Designing a minibinder against a PadR-like regulator

The target is a PadR-like family transcriptional regulator from Vulcanisaeta, or possibly one domain of it.

Target sequence: MSQKALNRLMIKLTKENLWIYIVKLLMERPMYGYEIAKEIRERFNIDITNVGVYVVLYKMERDGLLETFISNGSKMYRLRPDTIELWLRARDFISSILKQVFNCGVDCGPGKT

Starting binder sequence: ENEEEELEKIFLMAFKEEIKEFGDDDFDEEEIEKVAREIFEQIMANAKHGNGEDAEEFERMMKKFKQ

Predicted complex (target, then binder):
């Protein structure tokens, strides 16, 4: 049996929506792009290249989610103020899907029915 | 003298191959080259910080075009 649907979902929730994880990291402090890429692999176990992360960072800056400045000759990233609100709306959206589709109320996890 | 320019050309070729794996249609051709150049500049600047991860990734990408 093909697992194509599950694999596609996992890619869509990680690699194709990396901005969710990047915002989480940048809430802590501004970071260089290579720091963000390292944290994504180490904290979230997402298999992605540094170049892949830089592409997402470029898109996020273009879309107005973050801004950049030069520190020690290298580009650093930080959140724009409005980005946290958008991130929280994404969280609420995902939570609603868990509730409505998977019947995940307060106790959502392995071994629950 | 133009060593960095040659590295940039090789990176651009490698980047175009890498972005195919993303399956991303958000960039037209002109923007792809702009993005690649900005990322190349960031990699080169980060290498001056002693960041080994960018250097290792750059070397892996370059192996595809080693001739």
């Amino acid at each position: 049996m093909s697992q194509k649907a599950l694999n596609r979902l996992m890619i869509k929730l990680t690699k194709e929506n990396l901005w969710i994880y990047i915002v989480k990291l940048l809430m802590e402090r501004p970071m260089y792009g290579y720091e963000i890429a390292k944290e994504i692999r180490e904290r979230f176990n997402i298999d992605i290249t540094n170049v892949g992360v830089y592409v997402v960072l470029y898109k996020m800056e273009r879309d107005g989610l973050l801004e950049t400045f030069i520190s020690n000759g290298s580009k650093m990233y930080r959140l724009r103020p409005d980005t946290i609100e958008l991130w929280l709306r994404a969280r609420d959206f995902i939570s609603s899907i868990l509730k409505q589709v998977f019947n995940c109320g307060v106790d959502c996890g392995p071994g629950k029915t | 003298e133009n060593e960095e320019e040659e590295l940039e050309k090789i990176f651009l070729m490698a980047f175009k191959e890498e972005i195919k794996e993303f399956g991303d249609d958000d960039f037209d051709e002109e923007e792809i080259e702009k993005v690649a150049r900005e990322i190349f500049e960031q990699i080169m600047a980060n290498a001056k910080h002693g960041n080994g991860e960018d250097a290792e990734e750059f070397e892996r990408m370059m192996k595809k075009f080693k001739q």

All structures and binding effects described here are computed predictions, and none has been measured.

Round 1. The swap F27L alters a binder loop residue that rests against target V55, Y58 and K59. Relative to the running best, for now the starting design, it leaves the predicted association about the same and is not kept. L27 still touches Y58 and K59 but no longer reaches V55, while binder I39 picks up target V51 and the backbone of binder D26 hydrogen-bonds to target R62. These gains may offset the smaller side chain.

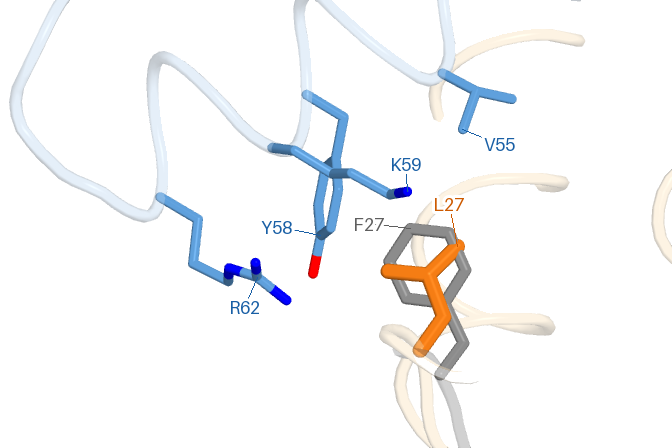
Binder swap F27L beside target V55, Y58, K59 and R62, with the old side chain in gray, the new one in orange and target residues in blue. These views use one predicted model apiece and draw its polar contacts as dashes; a bond that most other predictions lack is treated as absent in the text.

Round 2. Binder E38, in helix 2, lies against target Y58. When E38I is introduced into the running best, predicted binding is essentially unchanged, and the glutamate stays. Isoleucine meets the same tyrosine, which suggests that the contact needs only side-chain carbons and no charge.

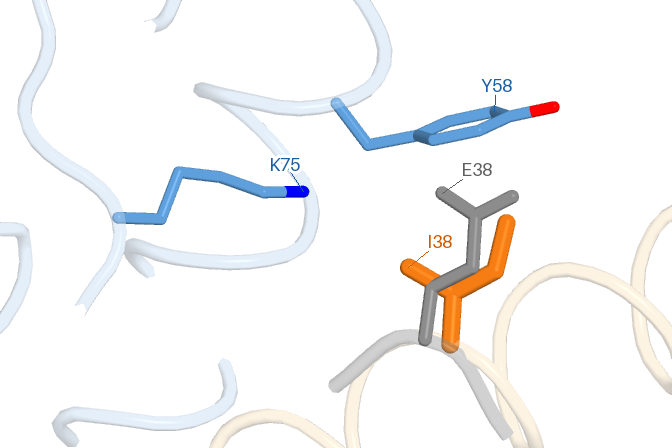
Binder swap E38I with target Y58 and K75.

Round 3. The swap F22T removes a ring in binder helix 1 that covers target G52. The binder bearing it is predicted to stick about as well as the running best, which stands. T22 makes no lasting contact with the target, and binder E57 stops packing against target V51. Covering G52 apparently contributes little in this design.

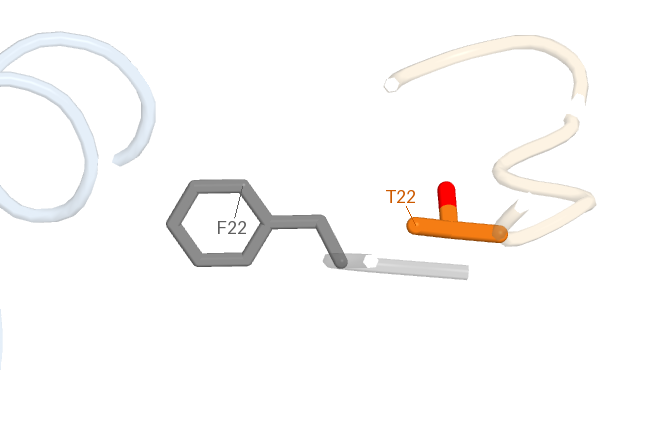
Binder swap F22T, with the old binder laid onto the new pose and no target residue near enough to draw.

Round 4. Binder Q42, in helix 2, leans on target Y54 and hydrogen-bonds to target Y77. Relative to the running best, Q42R weakens the predicted association and is dropped. The model cannot place this variant reliably, so its contacts are unknown. A longer, charged side chain may fit poorly where the neutral amide sits between tyrosines.

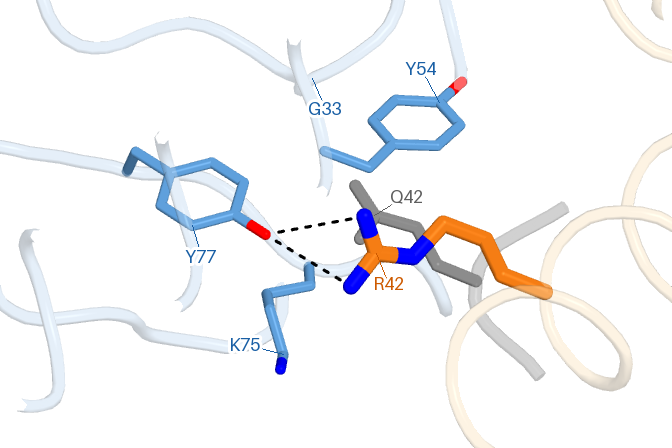
Binder swap Q42R with target G33, Y54, K75 and Y77.

Round 5. Binder E53, in helix 3, forms a salt bridge with target R41. When E53I is introduced, modelled binding stays about level, and the running best is retained. I53 touches target K38 instead of pairing with R41. Binder D24 also loses its salt bridge to target K59, and binder E57 its packing on target V51. The charge pairs seem dispensable, as is common where water competes for them.

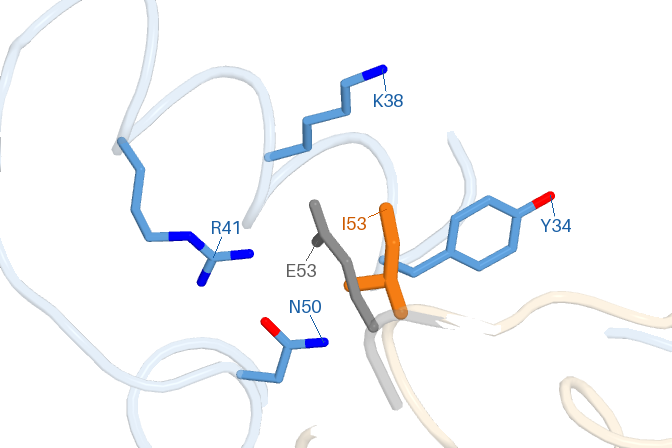
Binder swap E53I with target Y34, K38, R41 and N50.

Round 6. The swap M61I puts a branched side chain in binder helix 3, where methionine touches target V51. This binder is expected to hold the target about as well as the running best and is not adopted. I61 keeps the V51 contact, so either nonpolar residue seems adequate. Binder D24 parts from target K59, and binder E57 loses a hydrogen bond to the backbone of target N50, at no evident cost.

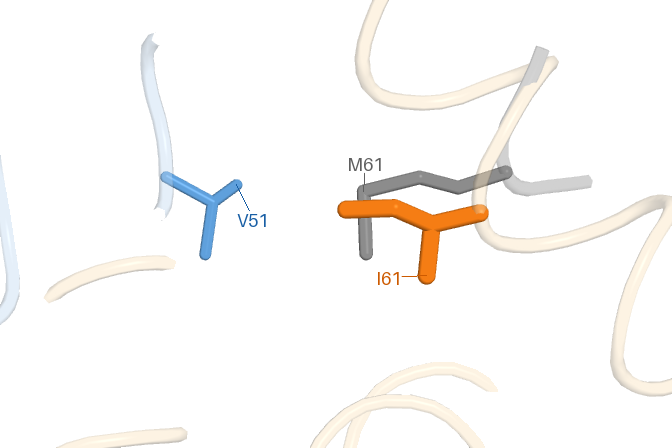
Binder swap M61I with target V51.

Round 7. The swap F22I again replaces the binder ring lying over target G52. Relative to the running best, it makes no real difference to the predicted association, and F22 stays. I22 only grazes G52, and binder E57 again slips off target V51. With both threonine and isoleucine tolerated, the starting design appears not to depend on a ring here.

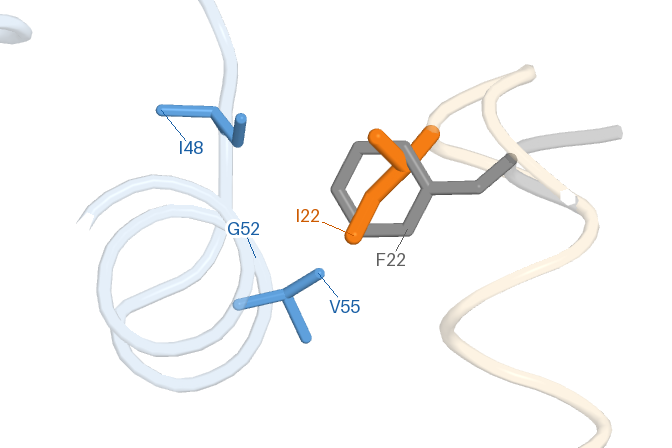
Binder swap F22I with target I48, G52 and V55.

Round 8. Binder F11, in helix 1, packs against target V51. When F11I is introduced, predicted binding is much as before, so the swap is set aside. I11 has no stable hold on the target, and the surrounding contacts shift. Binder E18 settles against target T49 and V51, and binder I19 takes over target V55 from binder F15 and I39, while the salt bridge from binder D24 to target K59 disappears. The gains and losses may roughly cancel.

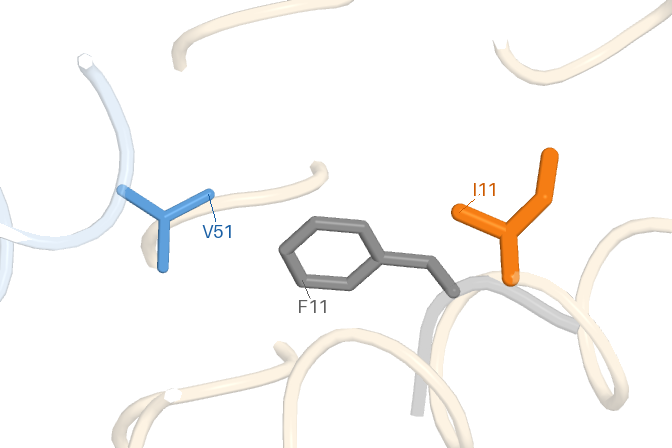
Binder swap F11I with target V51.

Round 9. Binder D26, in a loop, touches target K59 and forms a salt bridge with target R62. The binder bearing D26W is predicted to stick about as well as the running best, which remains in place. Tryptophan spreads over target V55, V56 and K59, while binder E21 pairs with target K15 and binder Q42 reaches target K75. However, the bridge to R62 goes, binder D24 and F27 leave K59, and binder E57 stops packing on target V51. The ring seems to trade one set of contacts for another of similar worth.

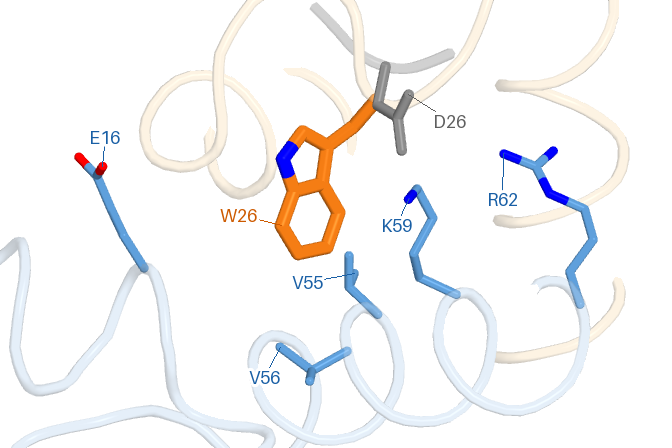
Binder swap D26W with target E16, V55, V56, K59 and R62.

Round 10. Binder G23, in helix 1, has no steady contact with the target. Relative to the running best, G23A strengthens the predicted association, and this design becomes the running best. The added methyl group only brushes target V55 and K59. Binder I19 replaces binder F15 and F27 on V55, binder E18 packs against target T49 and V51, and binder E57 loses its hydrogen bond to T49. A similar shift brings no benefit in round 8, so a likelier explanation is that alanine, which favors helices far more than glycine does, steadies helix 1.

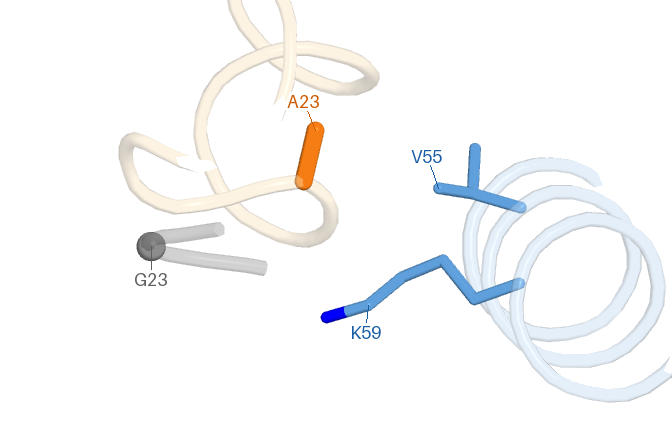
Binder swap G23A near target V55 and K59, with the old binder laid onto the new pose.

Round 11. Binder D54, in helix 3, rests against target Y34 in the running best. When D54E is introduced, predicted binding is greatly improved, and the swap is carried forward together with G23A. E54 hydrogen-bonds to target N50 and Y54 and packs against both, although binder I39 loses touch with target V55. Aspartate makes hydrogen bonds to the same residues in the starting design but lacks them after G23A. The extra methylene probably lets the carboxylate reach them comfortably while adding surface against N50.

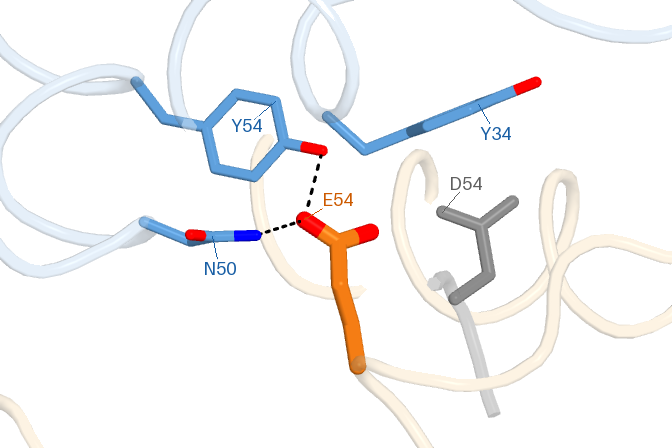
Binder swap D54E with target Y34, N50 and Y54.

Round 12. Binder I43, in helix 2, makes only glancing contact with target Y54. The binder bearing I43F is predicted to stick far worse than the running best and is discarded. The ring does reach target V51 and Y54, but binder Q42 no longer packs on target Y77, nor binder E54 on target N50. The added bulk probably wedges into a snug region and displaces more useful contacts.

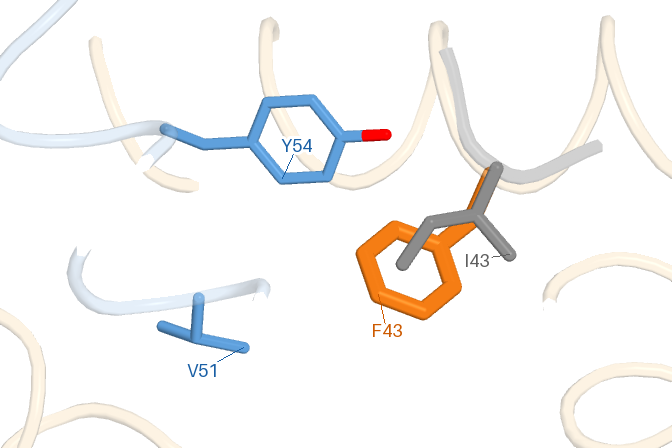
Binder swap I43F with target V51 and Y54.

Round 13. Binder K34, in helix 2, just skims target Y58. Relative to the running best, K34R does not appreciably alter the predicted association, and lysine is kept. Arginine touches Y58 just as lightly, so the two long, positive side chains appear interchangeable at this edge of the interface.

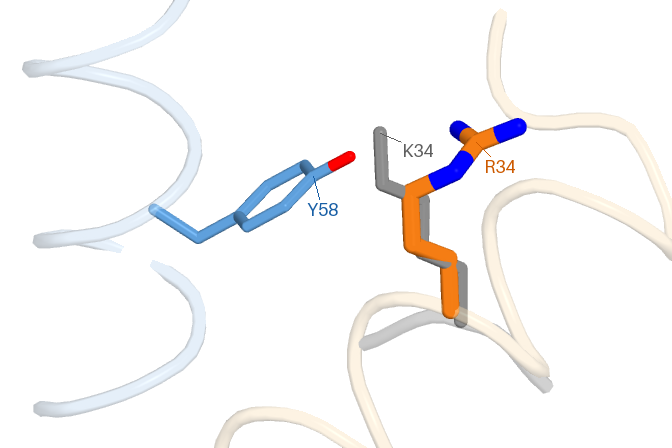
Binder swap K34R with target Y58.

Round 14. Binder H49, in helix 2, lies against the target loop at N72 and G73. When H49K is introduced, modelled binding is weakened, and the swap is rejected. Lysine hydrogen-bonds to the backbone of N72 but gives up the packing. Binder E53 regains its salt bridge to target R41, while binder Q42 and E54 lose their packing on target Y77 and N50, respectively. The new polar links apparently do not make up for the looser fit.

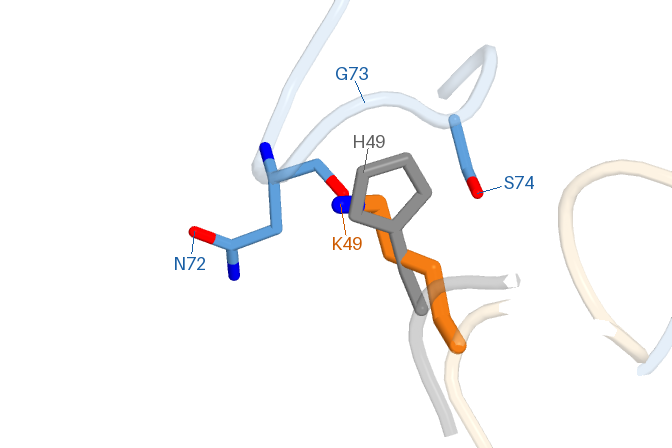
Binder swap H49K with target N72, G73 and S74.

Round 15. Binder F15, in helix 1, presses on target V51. The binder bearing F15L is expected to stick far worse than the running best, so phenylalanine stays. Leucine still touches V51, and binder F27 returns to target V55, but binder E54 stops packing on target N50 and the backbone of binder F22 loses a hydrogen bond to target K59. The full ring may be needed to set the spacing of the helices against the target.

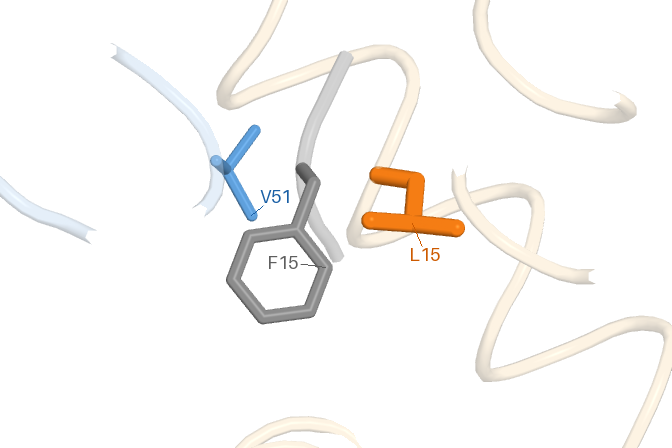
Binder swap F15L with target V51.

Round 16. Binder V35, in helix 2, sits against target Y58. Relative to the running best, V35A weakens the predicted association and is not kept. Alanine still touches Y58, binder F15 and I39 regain target V55, and binder E57 hydrogen-bonds to the backbone of target N50. Against this, binder E31 loses its hydrogen bond to Y58, binder F22 leaves V55, and binder E54 stops packing on N50. Trimming the side chain probably lets the binder settle into a less favorable position.

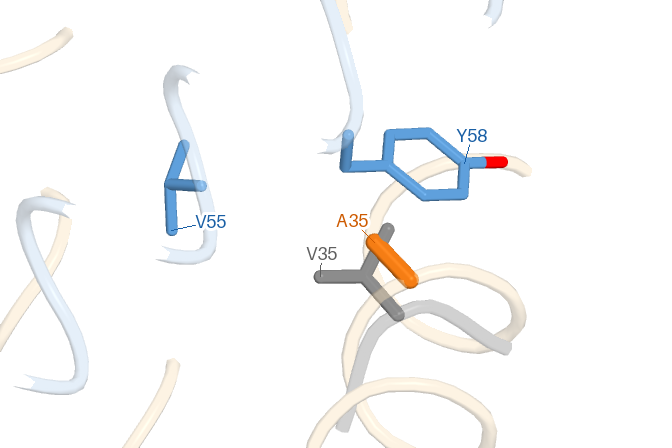
Binder swap V35A with target V55 and Y58.

Round 17. Binder I39, in helix 2, packs against target Y54. When I39M is introduced, predicted binding is greatly weakened, and the running best is unchanged. Methionine extends to target N50 and V51 as well as Y54, and binder F27 and K34 gain packing on target V55 and Y58, respectively. Yet hydrogen bonds break from binder E31 to Y58 and from binder N46 to Y54, binder E54 loses its packing on N50, and binder E38 comes close to the like charge of target E61. The longer side chain seems to disturb the polar network around it.

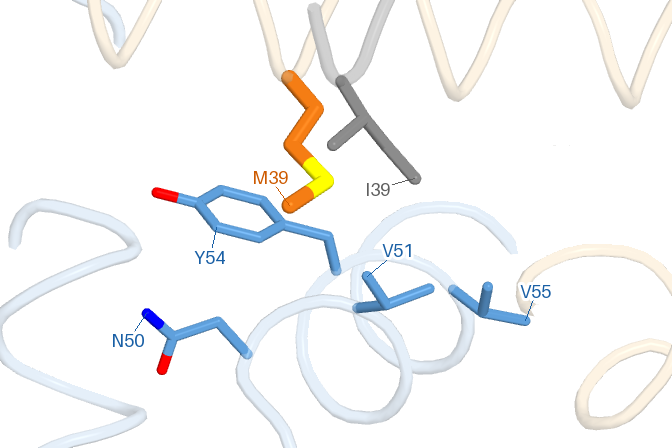
Binder swap I39M with target N50, V51, Y54 and V55.

Round 18. The swap H49F replaces the binder histidine lying on target N72 and G73 with a nonpolar ring. The resulting binder is predicted to stick worse than the running best, and histidine is retained. F49 touches the same residues, so the contacts do not explain the decline. Since lysine also fares worse, this loop may prefer a side chain that is both compact and polar.

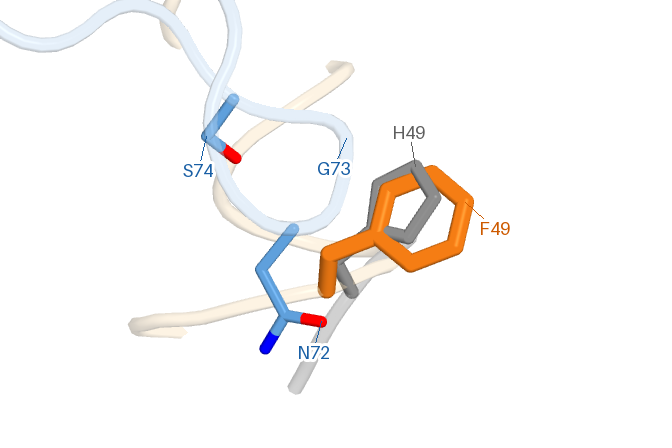
Binder swap H49F with target N72, G73 and S74.

Round 19. Binder A45, in helix 2, lightly touches target G73 and S74. Relative to the running best, A45L weakens the predicted association and is dropped. Leucine makes no firmer contact, and binder H49 loses its packing on target N72. The larger side chain may nudge the target loop away from the histidine.

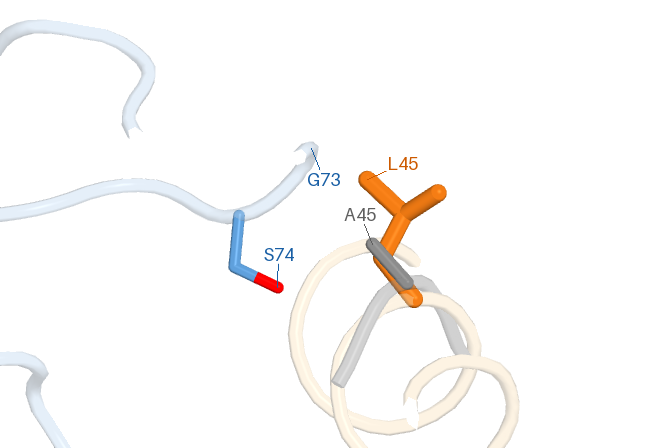
Binder swap A45L with target G73 and S74.

The best design overall is the one from round 11, which carries G23A and D54E. It is predicted to bind far better than the starting design, and its interface is modelled with confidence.

Final binder sequence: ENEEEELEKIFLMAFKEEIKEFADDDFDEEEIEKVAREIFEQIMANAKHGNGEEAEEFERMMKKFKQ

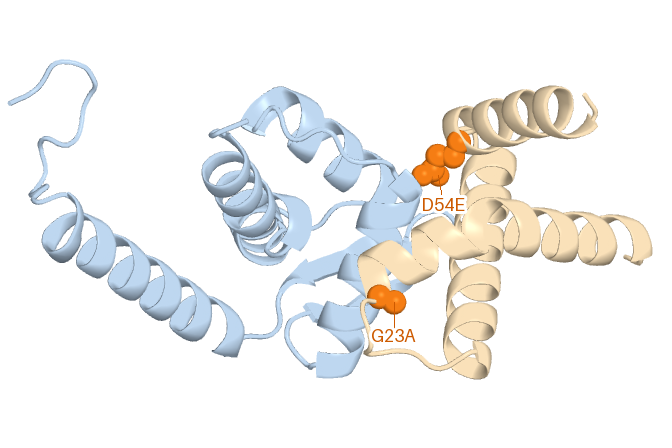
The whole final complex, with the target in pale blue, the binder in pale orange and the side chains that differ from the start as orange spheres.

For this target, the predictions favor a close fit along the helix bearing N50, V51, Y54, V55 and Y58, with polar groups placed around nonpolar packing. The largest gain comes from glutamate at binder position 54, long enough to pack on and hydrogen-bond to target N50 and Y54. Alanine at binder position 23 also helps, probably by supporting its helix. The nonpolar contacts are best served by the large ring of binder F15 on target V51 and by the branched side chains of binder I39 on target Y54 and binder V35 on target Y58.

Near the target's strands and the loop between them, the predictions favor a neutral amide at binder position 42, histidine at 49 and a small residue at 45. Binder E18, E31, N46 and N51 hydrogen-bond to target T49, Y58, Y54 and Y34, respectively, though no swap tests their worth. Binder positions 11, 22, 26, 27, 38, 53 and 61 tolerate the swaps tried in the starting design, as does 34 in the final one.

The changes to avoid, according to the predictions, are extra bulk or length at binder positions 39, 42, 43 and 45, smaller side chains at 15 and 35, and lysine or phenylalanine at 49. A side chain that touches more of the target is not necessarily a gain, especially if it disturbs the fit of binder E54 against target N50.